# Side-chain requirements for a minibinder against a Chloroflexota response regulatory domain

A site that mixes nonpolar side chains, charged groups and exposed backbone poses a chemical problem: a binder must cover the greasy surface without stranding polar atoms that would otherwise bond to water. The target here, a response regulatory domain-containing protein from Chloroflexota, offered such a site across its helices, a strand and adjoining loops.

Target sequence: MTEKPIALIIEDDSDQAEIFTQALRQAGYETHTSYDGKDGLKCIRELRPHIVILDLHLPFLQGDEILKIVRQDPEIKDTKIILATANPQWAEPLREESDLVLIKPVAFGQLQILATRLLSDKSLR

Starting minibinder: MTREEKVALFDELSEKYDLEAYIKRLDDLDKTPEDILMLQTLFVEEAWDDIEDKAGGNMDLVARIMHEFWPLMTDAFYEYLQ

Modelled complex:
Amino acid sequence: MTEKPIALIIEDDSDQAEIFTQALRQAGYETHTSYDGKDGLKCIRELRPHIVILDLHLPFLQGDEILKIVRQDPEIKDTKIILATANPQWAEPLREESDLVLIKPVAFGQLQILATRLLSDKSLR
Amino acid sequence: MTREEKVALFDELSEKYDLEAYIKRLDDLDKTPEDILMLQTLFVEEAWDDIEDKAGGNMDLVARIMHEFWPLMTDAFYEYLQ
């Protein structure tokens, strides 16, 4: 029995989260969704996802804080994190701590192709 | 890369890989959003090595090139359907 890689989507906009969910399912991931940053961080720790799609602007705990916490925690510091943002200026200082930055709006096909390439182990480092 | 350089690359790859031929395949399909997505994806996959080479292997730049390409493709596909 082969288990699918897990993708976690952390996004407070449900319409946007559904687009990300369907693109990642099409790329072969088992998907889970968190709609705020605190639940998102809990899910990273509990699920140990292969990839996280992380919106920077989230209620309760913002995406830049989540990224910092993840990179400082030796149990989860290597989690692959793709940032999604409508404001690329906010993401620029975070680029070295993330694996990829996507500028909203993110097309379904864009995310599907990029996520598929990550599964082929031509990994972002 | 500037936006103008990404648009120029789009024009170059559209000519090299014949984006018009991908668009005309809609004539044999139901012309659903799913059909358009499939054809856009096939075009980008054919052009992938050129995009990655232009980006020098930088995946952030690949993503930014694709971010610019997608609305350009979408405009071209839906213009054909008018």

The binder had 82 residues, so every higher residue number below belongs to the target. Its helix 3 lay against target F108, I113 and R117, while helix 4 ran from E92 and R95 past the strand to Q110. All structures and effects came from computational prediction and comparison of the modelled interfaces, and none was measured. Each variant was built on, and compared with, the best design so far, called the reference.

## 1. H67->Q

With H67->Q in helix 4, predicted affinity was lower. Glutamine kept histidine's hydrogen bonds to the backbone of target I103 and P105, but leaned on Q110 instead of resting against those residues. Losing the ring's fit probably mattered in this setting.

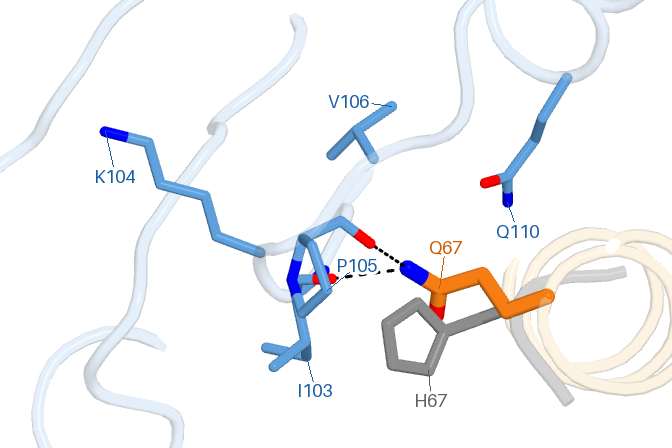
H67->Q beside target I103, P105 and Q110, with the old side chain gray, the new one orange and target residues blue. Throughout, dashed lines are the polar contacts of just the one model drawn; the discussion ignores those that don't recur across predictions.

## 2. W48->D

W48->D in helix 3 sent computed binding sharply down. Tryptophan had covered target I113 and R117, whereas aspartate only grazed I113. Binder E45 reached I113 and E52 formed a salt bridge with R117, apparently poor substitutes for a broad aromatic face.

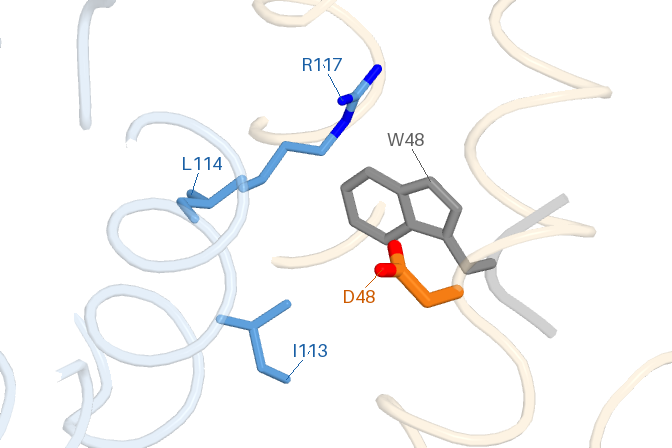
W48->D with target I113, L114 and R117.

## 3. D60->W/A63->R

The helix 4 pair D60->W/A63->R was predicted to bind far more weakly. D60 had touched target R95 and hydrogen-bonded to the V101 backbone, while the backbone of A63 bonded to Q110. The variant could not be placed reliably; crowding was plausible, but neither swap could be singled out.

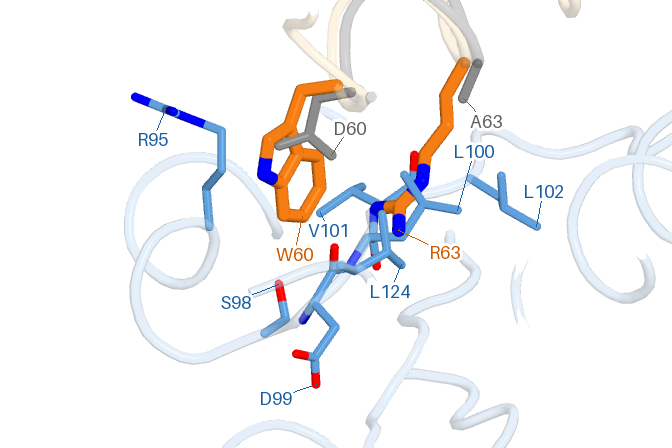
D60->W/A63->R laid onto the earlier design's pose, near target R95, L100, V101 and L102.

## 4. D60->E

D60->E left predicted affinity essentially unchanged, and the reference stayed. Glutamate preserved the bond to the target V101 backbone and lay against L100 and V101 instead of R95. Binder R64 gained a backbone bond to V101 as H67 lost its bond to P105, perhaps an even trade.

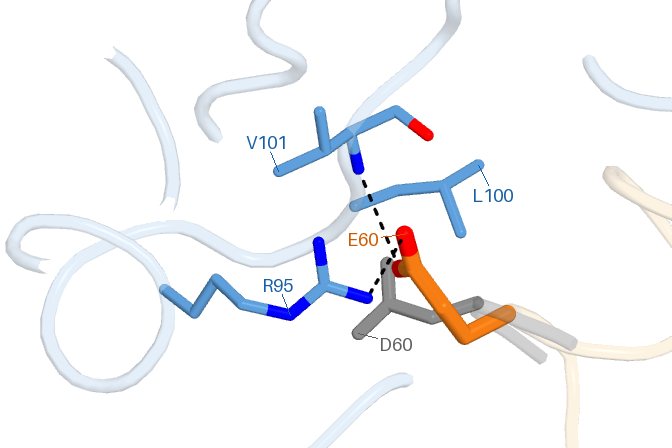
D60->E with target R95, L100 and V101.

## 5. A63->Y/R64->K

A63->Y/R64->K underperformed badly in silico. In the reference, A63 sat by target Q110 and R64 formed a salt bridge with E92. No trustworthy binding mode emerged for the variant. Since lysine conserved the charge, tyrosine's bulk was the likelier, though unproven, cause.

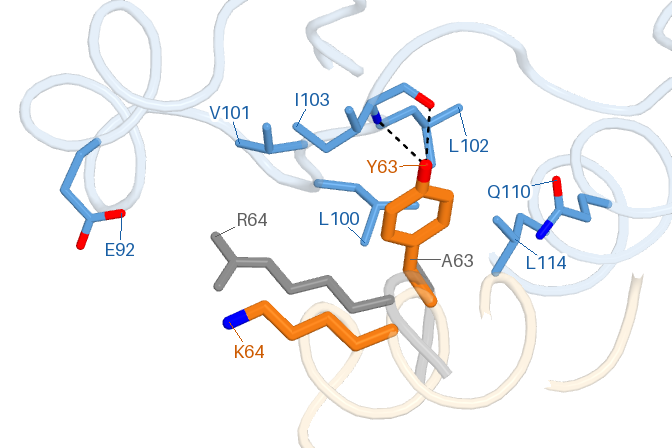
A63->Y/R64->K among target E92, L102, Q110 and L114.

## 6. D60->I

Predicted affinity was far lower with D60->I, and the model found no dependable placement. Unlike aspartate or glutamate, isoleucine has no side-chain group that can hydrogen-bond to the target V101 backbone or complement R95, which suggested that this position needed polarity.

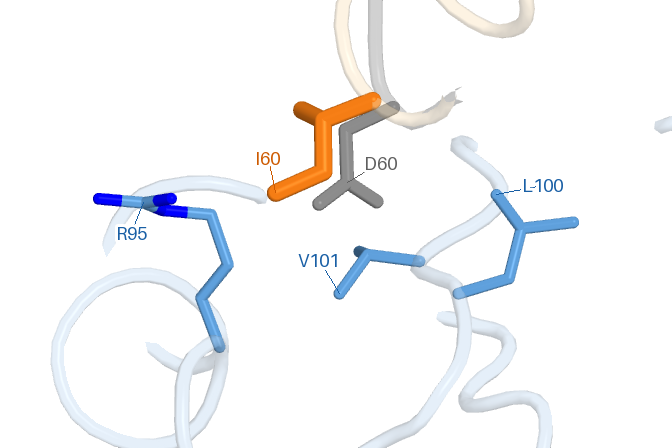
D60->I laid onto the earlier design's pose, beside target R95, L100 and V101.

## 7. W48->Y

W48->Y was predicted to bind more tightly and became the reference. Tyrosine still covered target I113 and R117. Binder E45 now touched I113 and D49 formed a salt bridge with R117, although W70 left I113. The smaller ring may have kept the aromatic contact while making room for its neighbours.

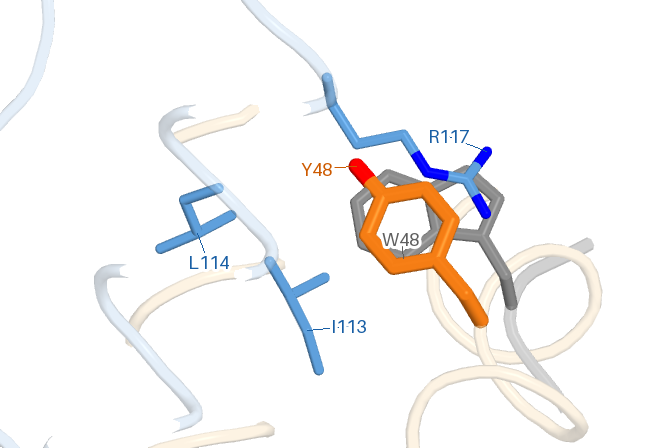
W48->Y with target I113, L114 and R117.

## 8. M66->I

Computed binding went down with M66->I in helix 4. Methionine had spanned target Q110, I113 and L114, but isoleucine reached only Q110, and binder W70 shifted from Q110 to I113. The shorter, branched side chain seemed unable to fill the same space.

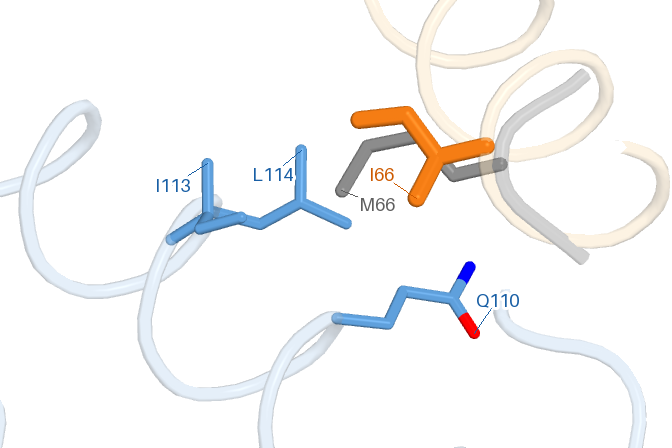
M66->I with target Q110, I113 and L114.

## 9. H67->N

H67->N was expected to hurt. Asparagine hydrogen-bonded to target Q110 but gave up all of histidine's contacts with I103 and P105. It was probably too short to reach that backbone, which both histidine and glutamine had engaged.

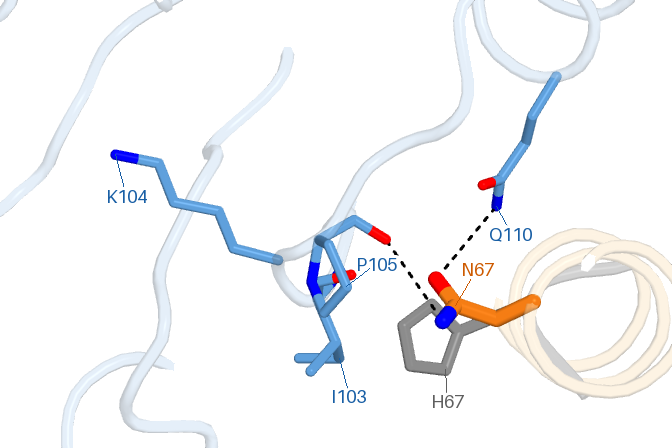
H67->N with target I103, P105 and Q110.

## 10. M59->A/R64->L

With M59->A/R64->L in helix 4, predicted affinity was much lower. M59 had brushed target L100 and L114, and alanine retained only the faint L100 contact. Leucine removed R64's like-charge proximity to R95 but scarcely met I103 and could not pair with E92. These modest contact changes did not fully explain the drop.

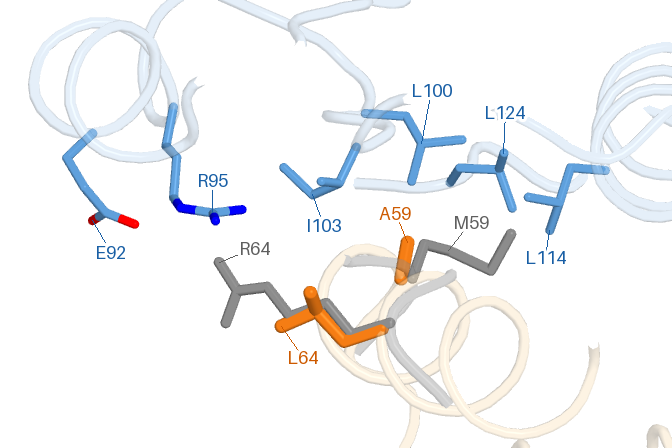
M59->A/R64->L near target E92, R95, L100, I103 and L114.

## 11. E45->G/Y48->R

The helix 3 pair E45->G/Y48->R greatly underperformed in silico. Both original residues had rested on target I113, and Y48 also on R117, but the variant's position was uncertain. Glycine may have loosened the helix, and arginine may have been repelled by R117.

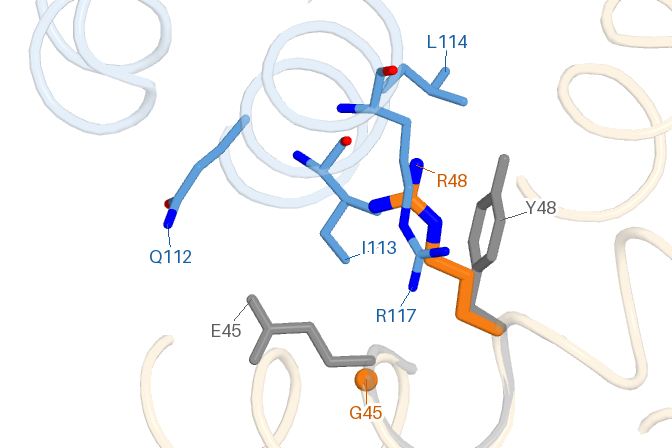
E45->G/Y48->R laid onto the earlier design's pose, near target I113 and R117.

## 12. W70->Y

W70->Y in helix 4 drove computed binding steeply down. Like tryptophan, tyrosine lay against target A107, G109 and Q110, and it added a bond to the Q110 backbone, while binder H67 stopped nestling against P105. The contacts hardly explained so large a loss; the wider ring may have covered this patch better.

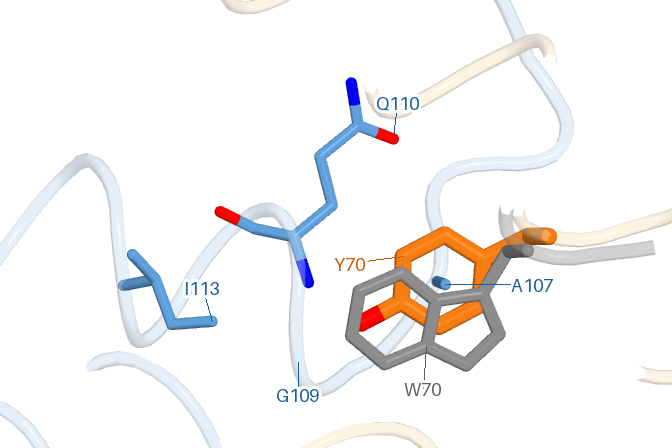
W70->Y with target A107, G109 and Q110.

## 13. M59->I

M59->I made no appreciable difference to predicted affinity and was not carried forward. Isoleucine sat more firmly against target L100 and L114 than methionine had, so either hydrophobic residue appeared adequate here.

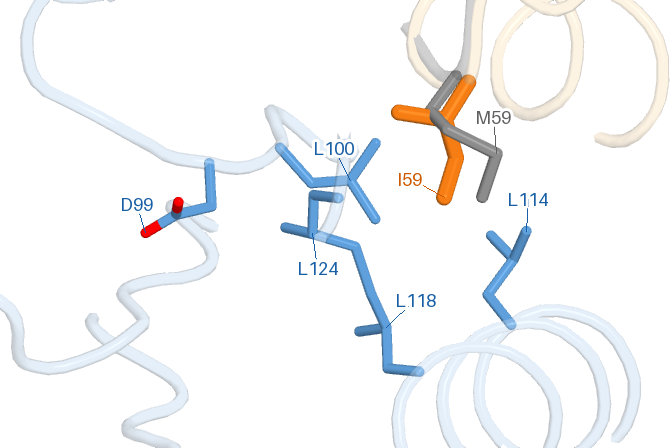
M59->I with target L100, L114 and L118.

## 14. L37->D/E52->Y

L37->D/E52->Y in helix 3 outperformed the reference in silico and replaced it. Aspartate kept leucine's contact with target F108 and added a hydrogen bond to the G109 backbone, plausibly satisfying a free amide near the start of that helix. Y52 lightly touched D121, where glutamate had had no steady partner, and binder D49 lost its bridge to R117. Neither swap could be credited alone.

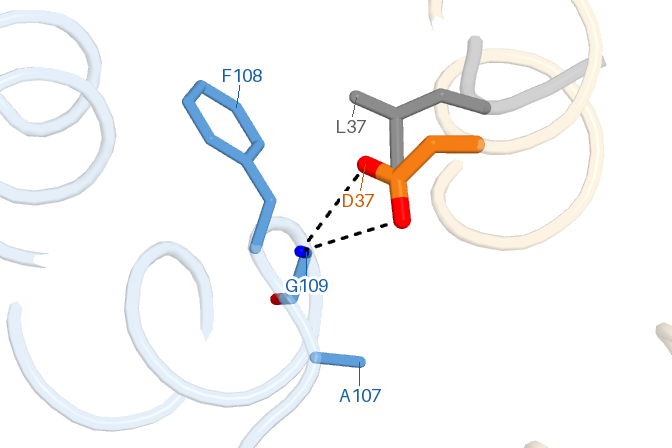
L37->D, one swap of the pair, with target A107, F108 and G109.

## 15. H67->Q

On this background, H67->Q gave higher predicted affinity and became the reference. Histidine had been contacting only target I103; glutamine kept that backbone bond, lay against L102 and hydrogen-bonded to Q110. Binder M59 reached L118, R64 bridged to E92, and A63 traded its Q110 bond for contact with L114. The reversal from variant 1 may have arisen because histidine no longer had a P105 contact to lose.

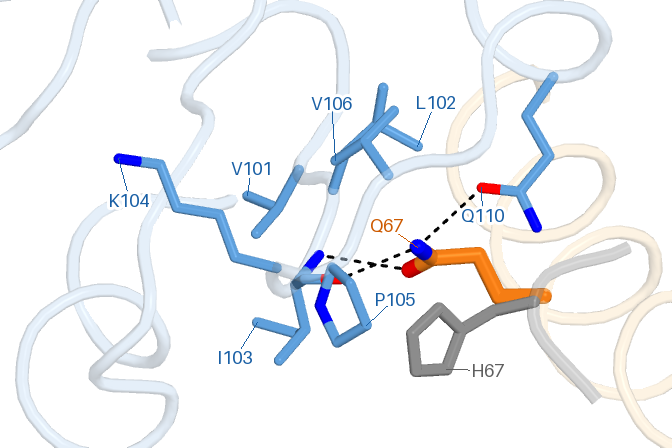
H67->Q with target L102, I103, P105 and Q110.

## 16. E45->Y/Y48->D

E45->Y/Y48->D was predicted to bind much more weakly. Y45 stayed on target I113 and bonded to Q112, while D48 left I113 and, along with binder D49, formed a salt bridge with R117. D37 and D60 lost their bonds to the target backbone. As in variant 2, charge pairing apparently could not replace the ring at 48, though Y45 may have contributed.

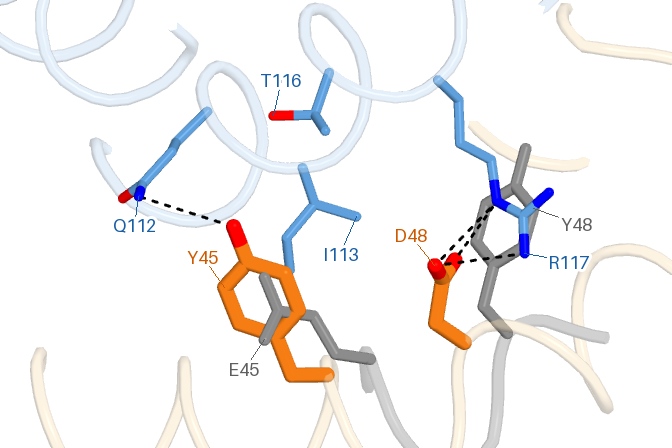
E45->Y/Y48->D with target Q112, I113 and R117.

## 17. D37->F/Y48->W

Computed binding fell heavily with D37->F/Y48->W. Phenylalanine lay on target F108 and G109 without aspartate's backbone bond, and tryptophan added L114 to tyrosine's contacts. Binder A63 lost L114, and R64 lost E92 and R95. The added bulk may have unseated helix 4, although the swaps were not separated.

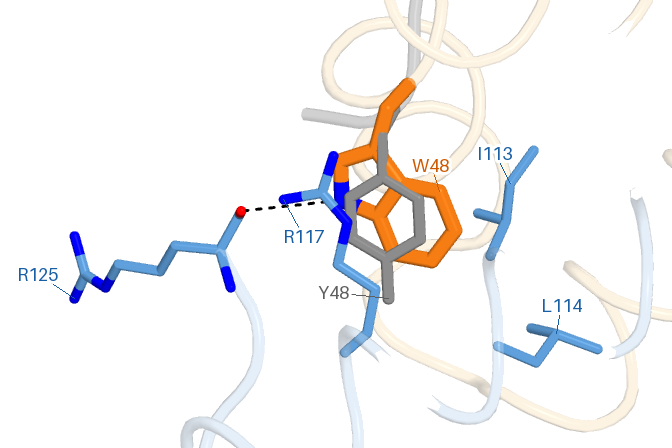
Y48->W, one swap of the pair, with target I113, L114 and R117.

## 18. E45->M

E45->M was expected to hurt severely. Methionine touched target I113 just as glutamate had. Binder Q67 kept touching Q110 only without its hydrogen bond, while A63 regained a backbone bond there. These changes left the size of the effect unexplained, though glutamate's charge may have suited a surface near R117.

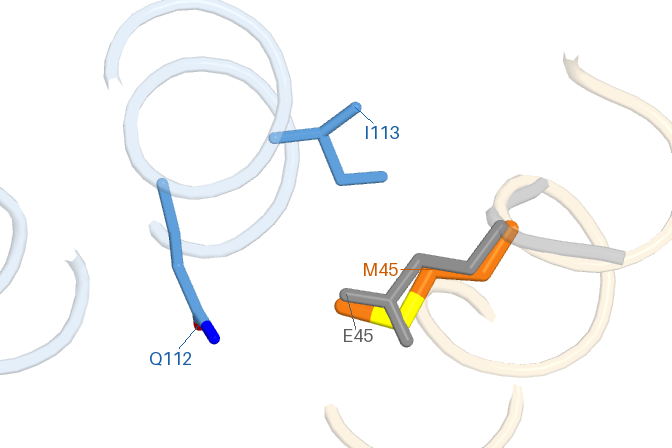
E45->M with target Q112 and I113.

## What the target wants from a binder

The best design was variant 15, carrying L37->D/W48->Y/E52->Y/H67->Q. It was predicted to bind far more tightly than the starting design, with a confidently modelled interface.

Final sequence: MTREEKVALFDELSEKYDLEAYIKRLDDLDKTPEDIDMLQTLFVEEAYDDIYDKAGGNMDLVARIMQEFWPLMTDAFYEYLQ

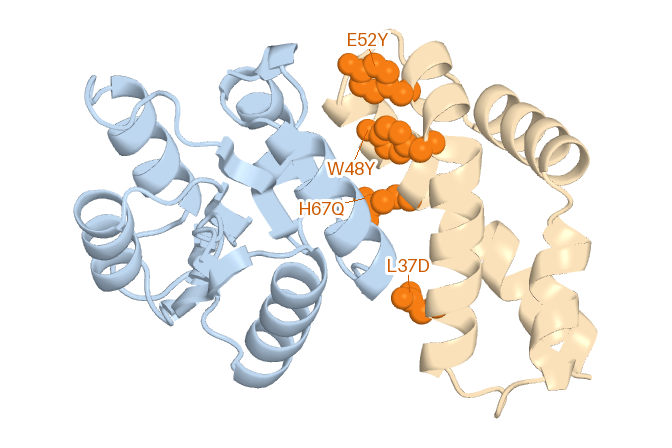
The whole final complex, with the target pale blue, the binder pale orange and side chains that differ from the start as orange spheres.

The predictions favored nonpolar cover over target I113, supplied by binder T41, V44, E45, Y48 and M66. Position 48 called for an aromatic ring, preferably tyrosine, 66 for methionine's reach, and 70 for tryptophan over A107, G109 and Q110. Position 59 accepted methionine or isoleucine beside L100.

Around this core, they favored polar partners for the target backbone: aspartate at 37 for G109, an acidic residue at 60 for V101, and glutamine at 67 for I103, though glutamine only once helix 3 had changed. R64 paired with target E92, and Y52, introduced only together with D37, ultimately hydrogen-bonded to D121.

The predictions argued against charged residues at 48, isoleucine at 60 or 66, asparagine at 67, tyrosine at 70 and methionine at 45. On the evidence of paired swaps alone, they also disfavored bulk at 63.